Mutations in a nanobody against an HTH gntR-type domain-containing protein

Target, an HTH gntR-type domain-containing protein: MSIVFKTRTQLVVEAIREKILTGAIKAGEPLRQAALATELNVSRIPVREALVQLEGEGLVSFEPHKGATASALSIEQVEELFELRALLETNVLAESLKHITDEQLTKAGDILSQLEEALGEEDSSNSWSELNSEFHNCLYSAANRPQTQDIINTLNKNADRYIRMHLLWLGKIDKAEVQHRDILHACMQRDVKKAIKLMKAHILESGEEIKEFLQQRESSEG
Starting nanobody, numbered sequentially along the chain: QVQLQESGGGLVQPGGSLRLSCAASGLISSLGAIGWFRQAPGKEREFVAMIRWYGTRTDYADSVKGRFTISRDNGKNTVYLQMDSLKPEDTAVYYCAASTGGASRKRFINGDLSWGQGTQVTVSS

This is the structural model for those sequences.
Amino acid sequence: MSIVFKTRTQLVVEAIREKILTGAIKAGEPLRQAALATELNVSRIPVREALVQLEGEGLVSFEPHKGATASALSIEQVEELFELRALLETNVLAESLKHITDEQLTKAGDILSQLEEALGEEDSSNSWSELNSEFHNCLYSAANRPQTQDIINTLNKNADRYIRMHLLWLGKIDKAEVQHRDILHACMQRDVKKAIKLMKAHILESGEEIKEFLQQRESSEG
Amino acid sequence: QVQLQESGGGLVQPGGSLRLSCAASGLISSLGAIGWFRQAPGKEREFVAMIRWYGTRTDYADSVKGRFTISRDNGKNTVYLQMDSLKPEDTAVYYCAASTGGASRKRFINGDLSWGQGTQVTVSS
């Protein structure tokens, strides 16, 4: 079926997300359900549901004494997070490739296929973010570096809203899929130097593209 | 770029079997999926089956499920289509196709693919 019907909640999610990503709603700005319902000409029920979904996406925070607020989008945070990701993930990938089996790489290929199916769907409620993390973590799984992996997982949680922005809002799905396949191929060849180079480029290029968007957004506001 | 060469077509009786082969060459590292389409006389080209170049996942058109099996030999860069229980309706030119982008079924069927030249399959009593 080629037609996807969107619920009232999904339309509200898209409207609020666009406002946050374009800067129409600023970091820390209260997201008042009644005001949003009036502005978007809907009842408060789909607004409340949308804010819960946006919290799951990392674009909204529910805070004591403030209620729902828009999450910060920071050029400085993107720069540091993605530099740390590149440093740690390439290091753990190099160690993992010393031990990784063909069976583990086949599993990574199946996770990648599931991710590509999820990214091809128009429904934003799918689990593609989790599958993206599972693909990378599967590649690192043979390193036997659980403390490093815990830090990587924390960095990726903090980067999740930027990764969503890059793939979905900035339209970089096709590029990321080519990069994922090239990385997996290098891993299957046990070409460690190439795999590290490709993984580093994958992470840092996405960081730069996100920074460029945020820089342009700040210039338009100023 | 990827080049594709099909083989294995021919004439077979209803209920018979054939195995098609598709050898891939060129820029293999960028492959997402390889699969088969077919075009019967006077009809539009239609999807038959696909396999992801990495991993184990496959997809089939409903009309061939249970009768056709797609498989891959990465050592030979070759994809096979085993066609069993053939029917006169399976008569068509079968084309191998490959994607270098996303490997989802939707994107494979609707995508910009590299094509082979085709091999004729005729099912006739």
């Amino acid at each position: 079926m080629s037609i996807v019907f969107k619920t009232r909640t999904q339309l509200v999610v898209e409207a609020i997300r666009e406002k946050i990503l374009t800067g129409a709603i600023k970091a820390g700005e209260p997201l008042r359900q009644a005001a949003l319902a009036t502005e978007l000409n809907v009842s408060r029920i789909p607004v409340r549901e949308a804010l819960v979904q946006l919290e799951g996406e990392g674009l909204v925070s529910f805070e004591p004494h403030k209620g729902a607020t828009a999450s910060a989008l920071s050029i400085e945070q993107v720069e540091e997070l993605f530099e740390l990701r590149a440093l740690l993930e390439t290091n753990v990938l190099a160690e993992s490739l010393k031990h990784i089996t063909d069976e583990q790489l086949t599993k990574a290929g199946d996770i990648l296929s599931q991710l590509e199916e999820a990214l091809g769907e128009e429904d934003s409620s799918n689990s593609w973010s989790e599958l993206n993390s599972e693909f990378h973590n599967c590649l690192y799984s043979a390193a036997n570096r659980p403390q490093t992996q815990d830090i990587i997982n924390t960095l990726n949680k903090n980067a999740d809203r930027y990764i969503r922005m890059h793939l979905l809002w900035l339209g970089k799905i096709d590029k990321a899929e080519v990069q994922h396949r090239d990385i997996l191929h290098a891993c299957m060849q046990r070409d460690v130097k190439k795999a590290i180079k490709l993984m580093k480029a994958h992470i840092l290029e996405s960081g730069e593209e996100i920074k460029e968007f945020l820089q342009q957004r700040e210039s338009s506001e100023g | 770029q990827v080049q594709l060469q099909e083989s294995g077509g021919g004439l077979v009786q209803p209920g018979g079997s054939l195995r098609l082969s598709c050898a891939a060459s060129g820029l293999i590292s960028s492959l997402g999926a390889i699969g088969w389409f077919r075009q019967a006389p006077g009809k539009e080209r239609e999807f038959v089956a696909m396999i992801r170049w990495y991993g184990t996942r496959t997809d089939y058109a409903d009309s061939v499920k249970g009768r056709f099996t797609i498989s891959r030999d990465n050592g030979k860069n070759t994809v096979y289509l085993q066609m069993d229980s053939l029917k006169p309706e399976d008569t068509a030119v079968y084309y191998c196709a490959a994607s270098t982008g996303g490997a989802s079924r939707k994107r494979f069927i609707n995508g910009d693919l590299s094509w082979g030249q085709g091999t004729q399959v005729t099912v006739s009593s």

Everything below, structures and outcomes alike, is computed: these are predictions resting on how a model scores the interface, not on measurements.

Classify the predicted effect of Leu31→Ala on interface affinity: enhancing, neutral, or detrimental?

Result: Enhancing, by prediction. Residue 31 sits in CDR1 and makes only light contact with the target's Arg181, whether it is Leu or Ala. The differences lie elsewhere: the binder's Ser30 gains a backbone hydrogen bond to Arg181, while Tyr54 moves off His185 and onto Gly109 and Leu112. These contacts do not clearly explain the gain. The variant becomes the reference, so Ala31 is carried forward.

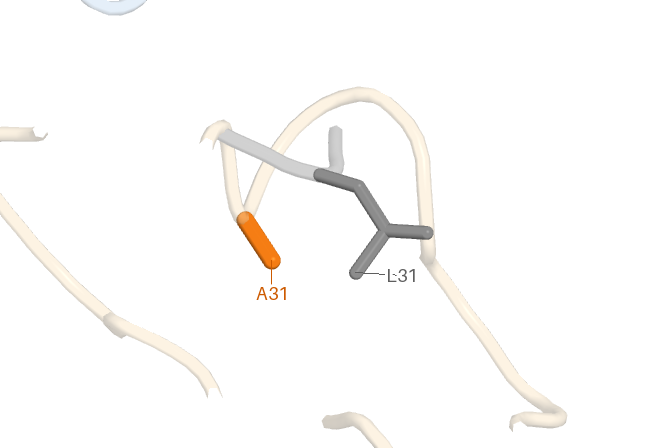
Leu31→Ala in close-up, with the old side chain in gray and the new one in orange; target residues are shown in blue in these views, but none is close enough to be drawn here. Each close-up shows one of several predicted models, with close polar atoms joined by dashes; the discussion ignores those that don't recur across predictions.

Could I trouble you to assess whether Ser29→Gln + Ala103→Tyr turns this nanobody into a better or a worse predicted binder?

Result: A much worse binder, by prediction. In the reference, Ser29 (CDR1) rests against the target's His185, and Ala103 (CDR3) lightly meets Glu116 and Arg181. With both mutations, the model no longer places the binder with confidence. Both new side chains are larger, so crowding is a possible cause, but the pair does not show which mutation does the harm. The reference stays.

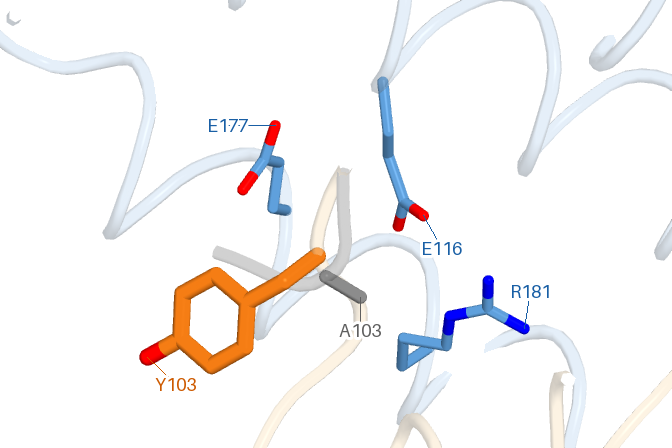
Ala103→Tyr in close-up, with the target's Glu116, Glu177 and Arg181.

Tell me if Gly32→Val + Arg105→Lys compromises predicted binding.

Result: Yes, binding is predicted to be badly compromised. Gly32 (CDR1) lies lightly against the target's Arg181, and Arg105 (CDR3) reaches Glu117 through a backbone hydrogen bond. The variant has no trustworthy placement on the target. Val adds bulk where Gly has no side chain, which may be part of the problem. Lys keeps the positive charge at 105, so charge loss is not the explanation there. The reference is unchanged.

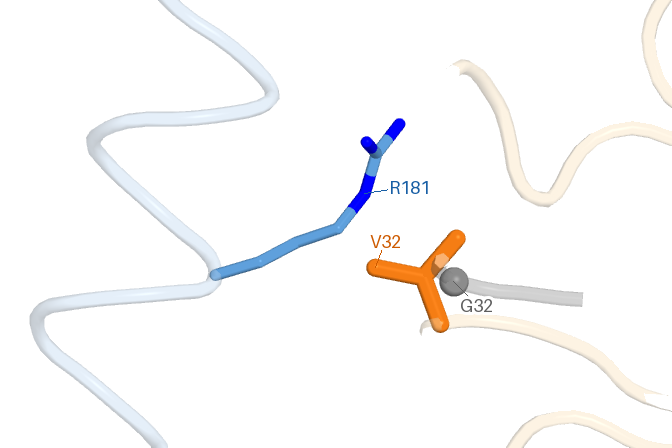
Gly32→Val in close-up, with the target's Arg181.

Does Tyr54→Asp make this nanobody stickier to the target, by prediction?

Result: No, far less sticky, by prediction. Tyr54 (CDR2) lies against the target's Gly109, Leu112, Ser113, Arg181 and Leu184, and hydrogen-bonds to Glu116. With Asp there, the predicted placement becomes unreliable. This mutation is made alone, so the loss belongs to it. The likely reason is that a small, charged side chain cannot replace the broad aromatic surface of Tyr. The reference keeps Tyr54.

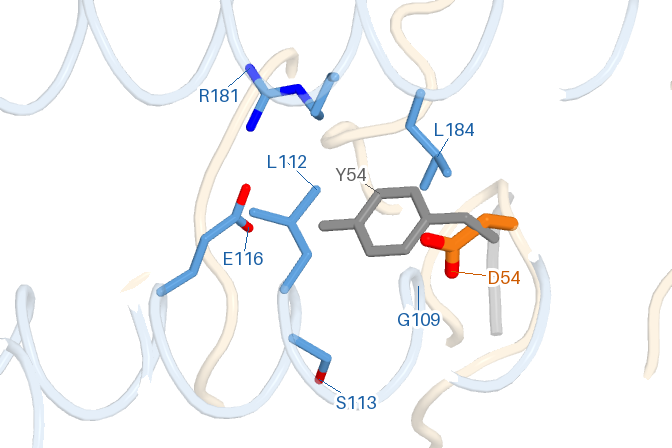
Tyr54→Asp, laid onto the earlier design's pose, with the target's Gly109, Leu112, Ser113, Glu116, Arg181 and Leu184.

Classify the predicted effect of Lys106→Arg + Asn110→Arg on interface affinity: enhancing, neutral, or detrimental?

Result: Enhancing, by prediction. Both residues are in CDR3. Position 106 lightly meets the target's Gly120 before and after, and position 110 has no steady contact in either design. Elsewhere, Tyr54 returns to His185 with packing and a hydrogen bond, while Ser30 loses its backbone bond to Arg181. Added positive charge near an acidic part of the target may help, but the two mutations are not separated. Both are carried into the new reference.

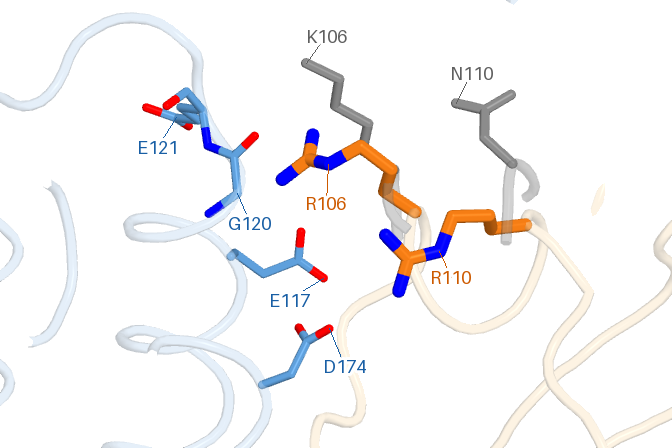
Lys106→Arg and Asn110→Arg in close-up, with the target's Glu117, Gly120, Glu121 and Asp174.

Could I trouble you to assess whether Arg107→Asn turns this nanobody into a better or a worse predicted binder?

Result: A much worse binder, by prediction. Arg107 (CDR3) forms salt bridges with the target's Asp174 and Glu177. Asn is shorter and uncharged, so it cannot form them, and the model loses confidence in how the binder sits. As the only mutation here, it carries the whole loss, and the missing charge is the probable reason. The reference retains Arg107.

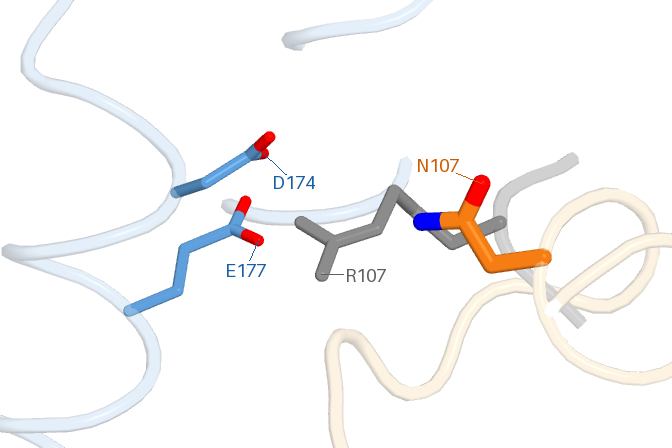
Arg107→Asn in close-up, with the target's Asp174 and Glu177.

Tell me if Ser29→Asp + Tyr54→Met compromises predicted binding.

Result: Yes, binding is predicted to be severely compromised. In the reference, Ser29 packs against the target's His185, while Tyr54 covers Leu184, His185 and Met188 and hydrogen-bonds to His185. The variant yields no dependable pose. Met is nonpolar but has neither the aromatic ring nor the hydroxyl of Tyr, which may matter here. How much Asp29 contributes cannot be told. The reference stands.

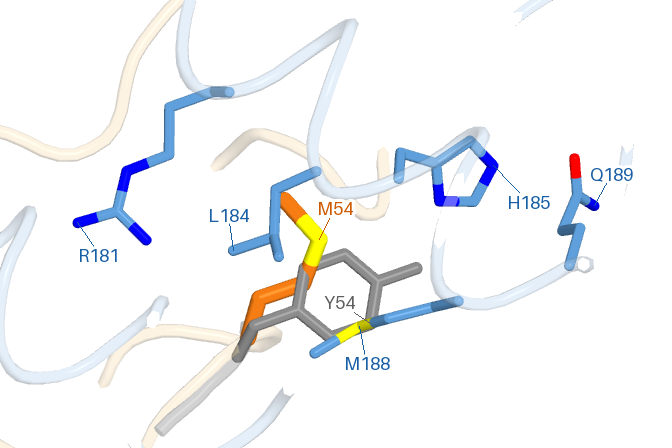
Tyr54→Met in close-up, with the target's Arg181, Leu184, His185, Met188 and Gln189.

Does Ile28→Thr + Ala31→Leu make this nanobody stickier to the target, by prediction?

Result: Yes, stickier, by prediction. Both positions are in CDR1. Residue 28 has no steady target contact before or after, and Leu31 regains only a light touch on Arg181. Their neighbors change more: Ser29 gains a hydrogen bond to the target's Asp182, and Ser30 a backbone one, while Thr56 gives up its packing on Asp110. The new bonds may account for the gain, but neither mutation can claim it alone. Thr28 and Leu31 join the reference, which restores the original residue at 31.

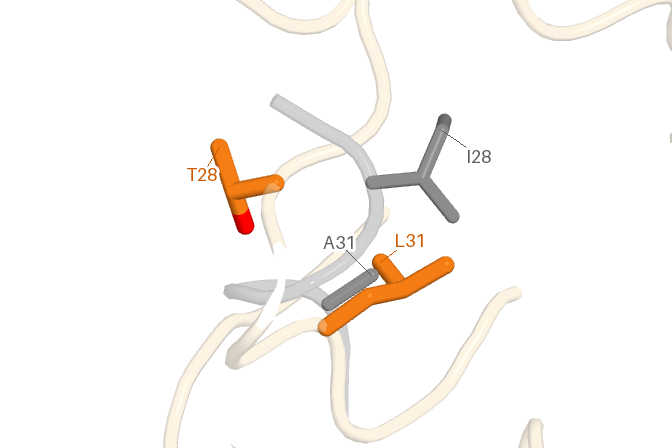
Ile28→Thr and Ala31→Leu in close-up, with no target residue close enough to be drawn.

Classify the predicted effect of Gly32→Val + Ala103→Asp on interface affinity: enhancing, neutral, or detrimental?

Result: Strongly detrimental, by prediction. Gly32 lightly meets the target's Arg181, and Ala103 makes a backbone hydrogen bond to Glu116. Neither contact survives in a reliable model. Asp103 would put a negative charge near the acidic Glu116, a plausible source of repulsion, though Val32 is present too and the two are not separated. The reference is kept.

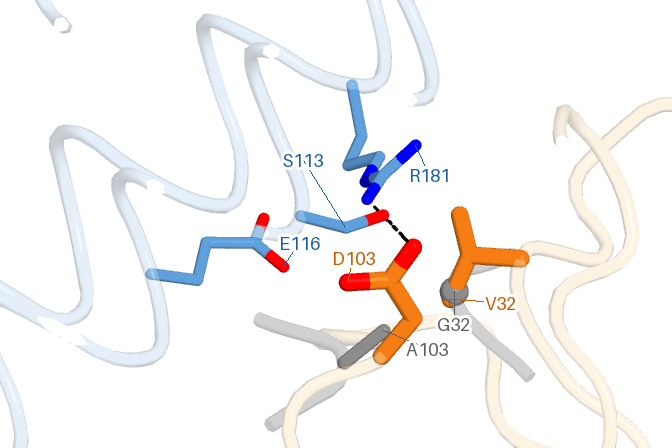
Gly32→Val and Ala103→Asp in close-up, with the target's Ser113, Glu116 and Arg181.

Could I trouble you to assess whether Tyr54→Gln + Gly55→Lys turns this nanobody into a better or a worse predicted binder?

Result: A much worse binder, by prediction. Tyr54 covers the target's Leu184, His185 and Met188, and its CDR2 neighbor Gly55 lies lightly by Thr106, Gly109 and Asp110. The variant's placement cannot be relied on. Gln is polar but lacks the aromatic ring, a likely weakness. Lys55 adds a long side chain where there was none, and its share of the loss is unknown. The reference does not change.

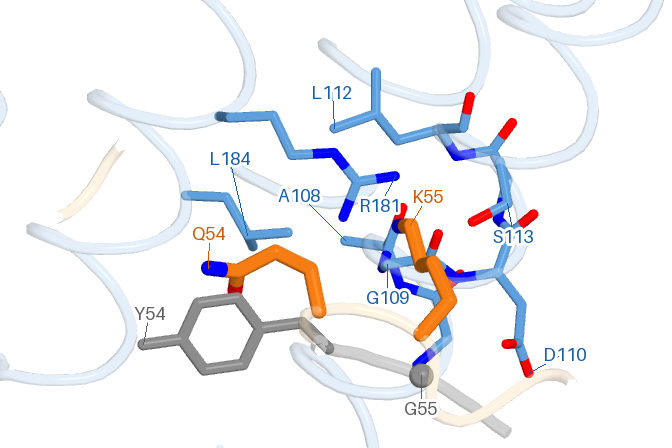
Tyr54→Gln and Gly55→Lys, laid onto the earlier design's pose, with target residues including Gly109, Asp110, Arg181 and Leu184.

Tell me if Ser104→Ile + Arg105→His compromises predicted binding.

Result: Yes, binding is predicted to be heavily compromised. In CDR3, Ser104 packs against the target's Glu116 and Glu117, and Arg105 makes a backbone hydrogen bond to Glu117. The model finds no firm placement for the variant. Greasy Ile is a poor match for two acidic residues, which may explain part of the loss, but His105 arrives with it. The reference remains.

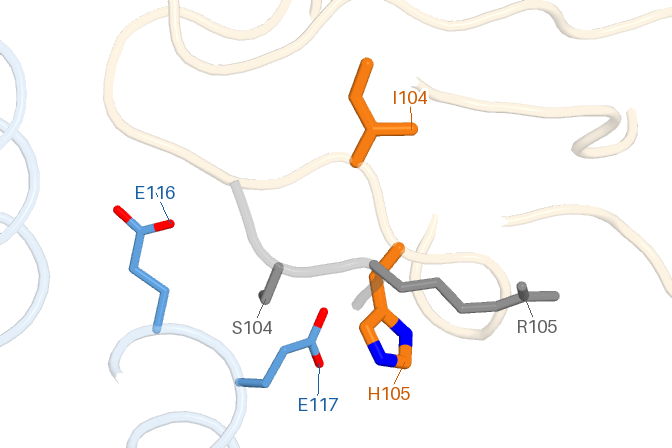
Ser104→Ile and Arg105→His, laid onto the earlier design's pose, with the target's Glu116 and Glu117.

Does Tyr54→Phe + Ala103→Gly make this nanobody stickier to the target, by prediction?

Result: No, far less sticky, by prediction. This time the pose is modelled clearly. Phe54 still packs on the target's Leu184, His185 and Met188, and adds Arg181, but the hydrogen bond to His185 is gone. Gly103 keeps the backbone bond to Glu116. Ser29 and Ser30 also lose their bonds to Asp182. Phe lacks the hydroxyl of Tyr, so lost polar contact is a reasonable inference, though not an isolated one. The reference holds.

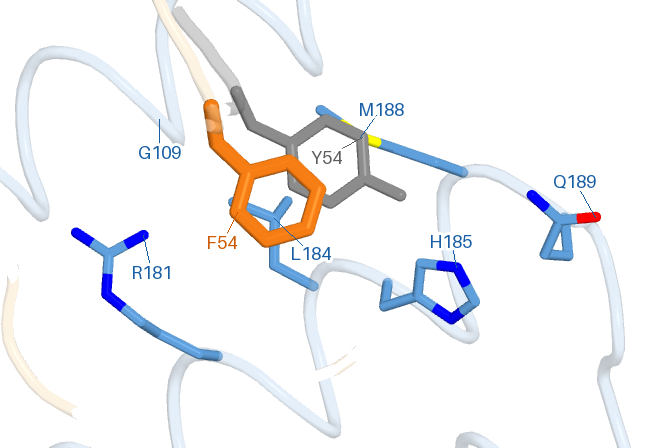
Tyr54→Phe in close-up, with the target's Gly109, Arg181, Leu184, His185, Met188 and Gln189.

Classify the predicted effect of Leu31→Tyr + Tyr54→Phe on interface affinity: enhancing, neutral, or detrimental?

Result: Strongly detrimental, by prediction. Tyr31 touches the target's Arg181 as lightly as Leu31 does. Phe54 keeps its packing and gains a backbone hydrogen bond to Ser113, but loses the bond to His185. Ser30 and Thr100 gain backbone bonds to Arg181, while Ser30 lets go of Asp182. With contacts both gained and lost, the size of the drop is not fully explained. The reference stays in place.

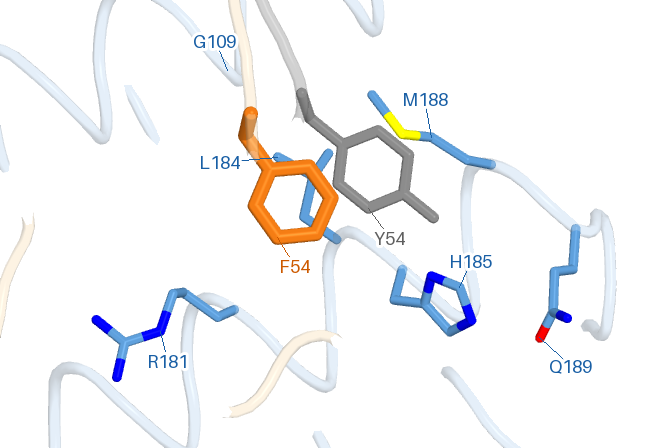
Tyr54→Phe in the variant that also carries Leu31→Tyr, with the target's Gly109, Arg181, Leu184, His185, Met188 and Gln189.

Could I trouble you to assess whether Ser30→Lys + Gly32→Asp turns this nanobody into a better or a worse predicted binder?

Result: A much worse binder, by prediction. Ser30 makes a backbone hydrogen bond to the target's Asp182, and Gly32 lies lightly by Arg181. Each new side chain has a charge opposite to that of its target neighbor, yet the modelled placement falls apart. Favorable charge is evidently not enough here; added bulk in this close-fitting loop may outweigh it. The reference is retained.

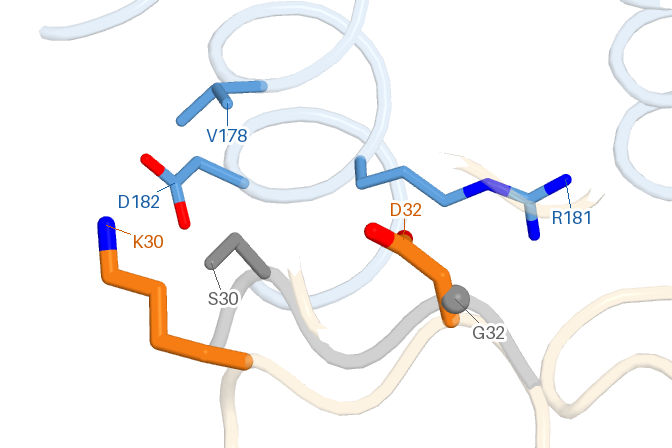
Ser30→Lys and Gly32→Asp, laid onto the earlier design's pose, with the target's Val178, Arg181 and Asp182.

Tell me if Ser30→Arg + Tyr54→Phe compromises predicted binding.

Result: Yes, binding is predicted to be compromised, though less drastically than in the variant before. Arg30 forms a salt bridge with the target's Asp182 and packs on His185, but also comes near the like-charged Lys194. The whole pose shifts. Phe54 leaves Leu184 and His185 for Thr106, Gly109 and Asp110, keeping only Met188. The new salt bridge apparently does not repay what the shift costs. The reference is not replaced.

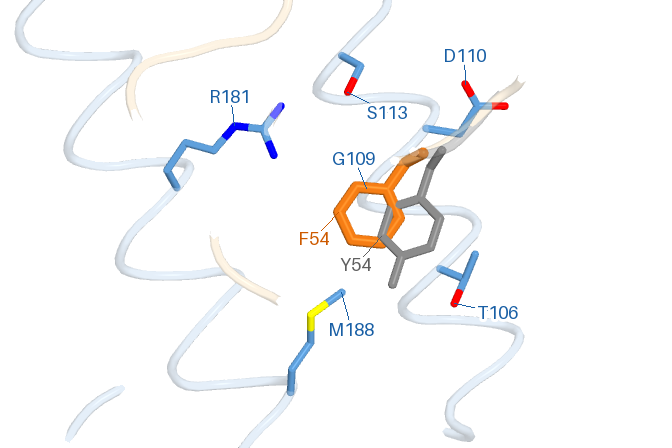
Tyr54→Phe, with the old binder laid onto the new pose and the target's Thr106, Gly109, Asp110, Ser113, Arg181 and Met188.

The best design is therefore the last reference, predicted to be far better than the start. It differs from the start by Ile28→Thr, Lys106→Arg and Asn110→Arg, with Leu31 back in place.
Final nanobody: QVQLQESGGGLVQPGGSLRLSCAASGLTSSLGAIGWFRQAPGKEREFVAMIRWYGTRTDYADSVKGRFTISRDNGKNTVYLQMDSLKPEDTAVYYCAASTGGASRRRFIRGDLSWGQGTQVTVSS

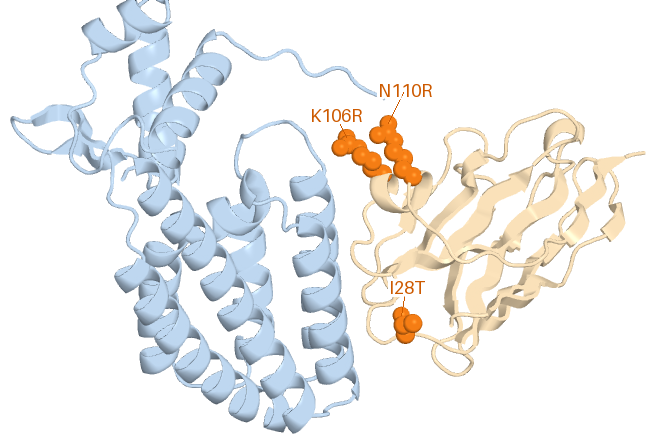
The whole final complex, with the target in pale blue, the binder in pale orange, and the side chains that differ from the start as orange spheres.

What does this target want from a binder? The predictions favor a positive charge at 107, facing the target's Asp174 and Glu177; losing it alone is heavily penalized. Arg52, never varied, forms a similar salt bridge with Glu117. They also favor Tyr at 54, which offers both an aromatic ring and a hydroxyl to the Leu184, His185 and Met188 patch. Asp fails there alone; Met, Gln and Phe fail only in company, so their verdicts are less certain.

Around these anchors, the predictions favor small residues: Ser at 29 and 30, Gly at 32 and 55, Ala at 103 and Ser at 104. Every replacement tried at these positions belongs to a losing pair, so this is a consistent pattern rather than proof for any one site. Arg105 also looks best left alone, with the same doubt. Arg at 106 and 110 is favored as a pair. Position 31 is tolerant of Ala or Leu, and which is better seems to depend on its surroundings.

What to avoid, then, is acidic side chains facing Glu116, bulk in the tight parts of CDR1, and any trade of Tyr54 or Arg107 for a residue that lacks their chemistry.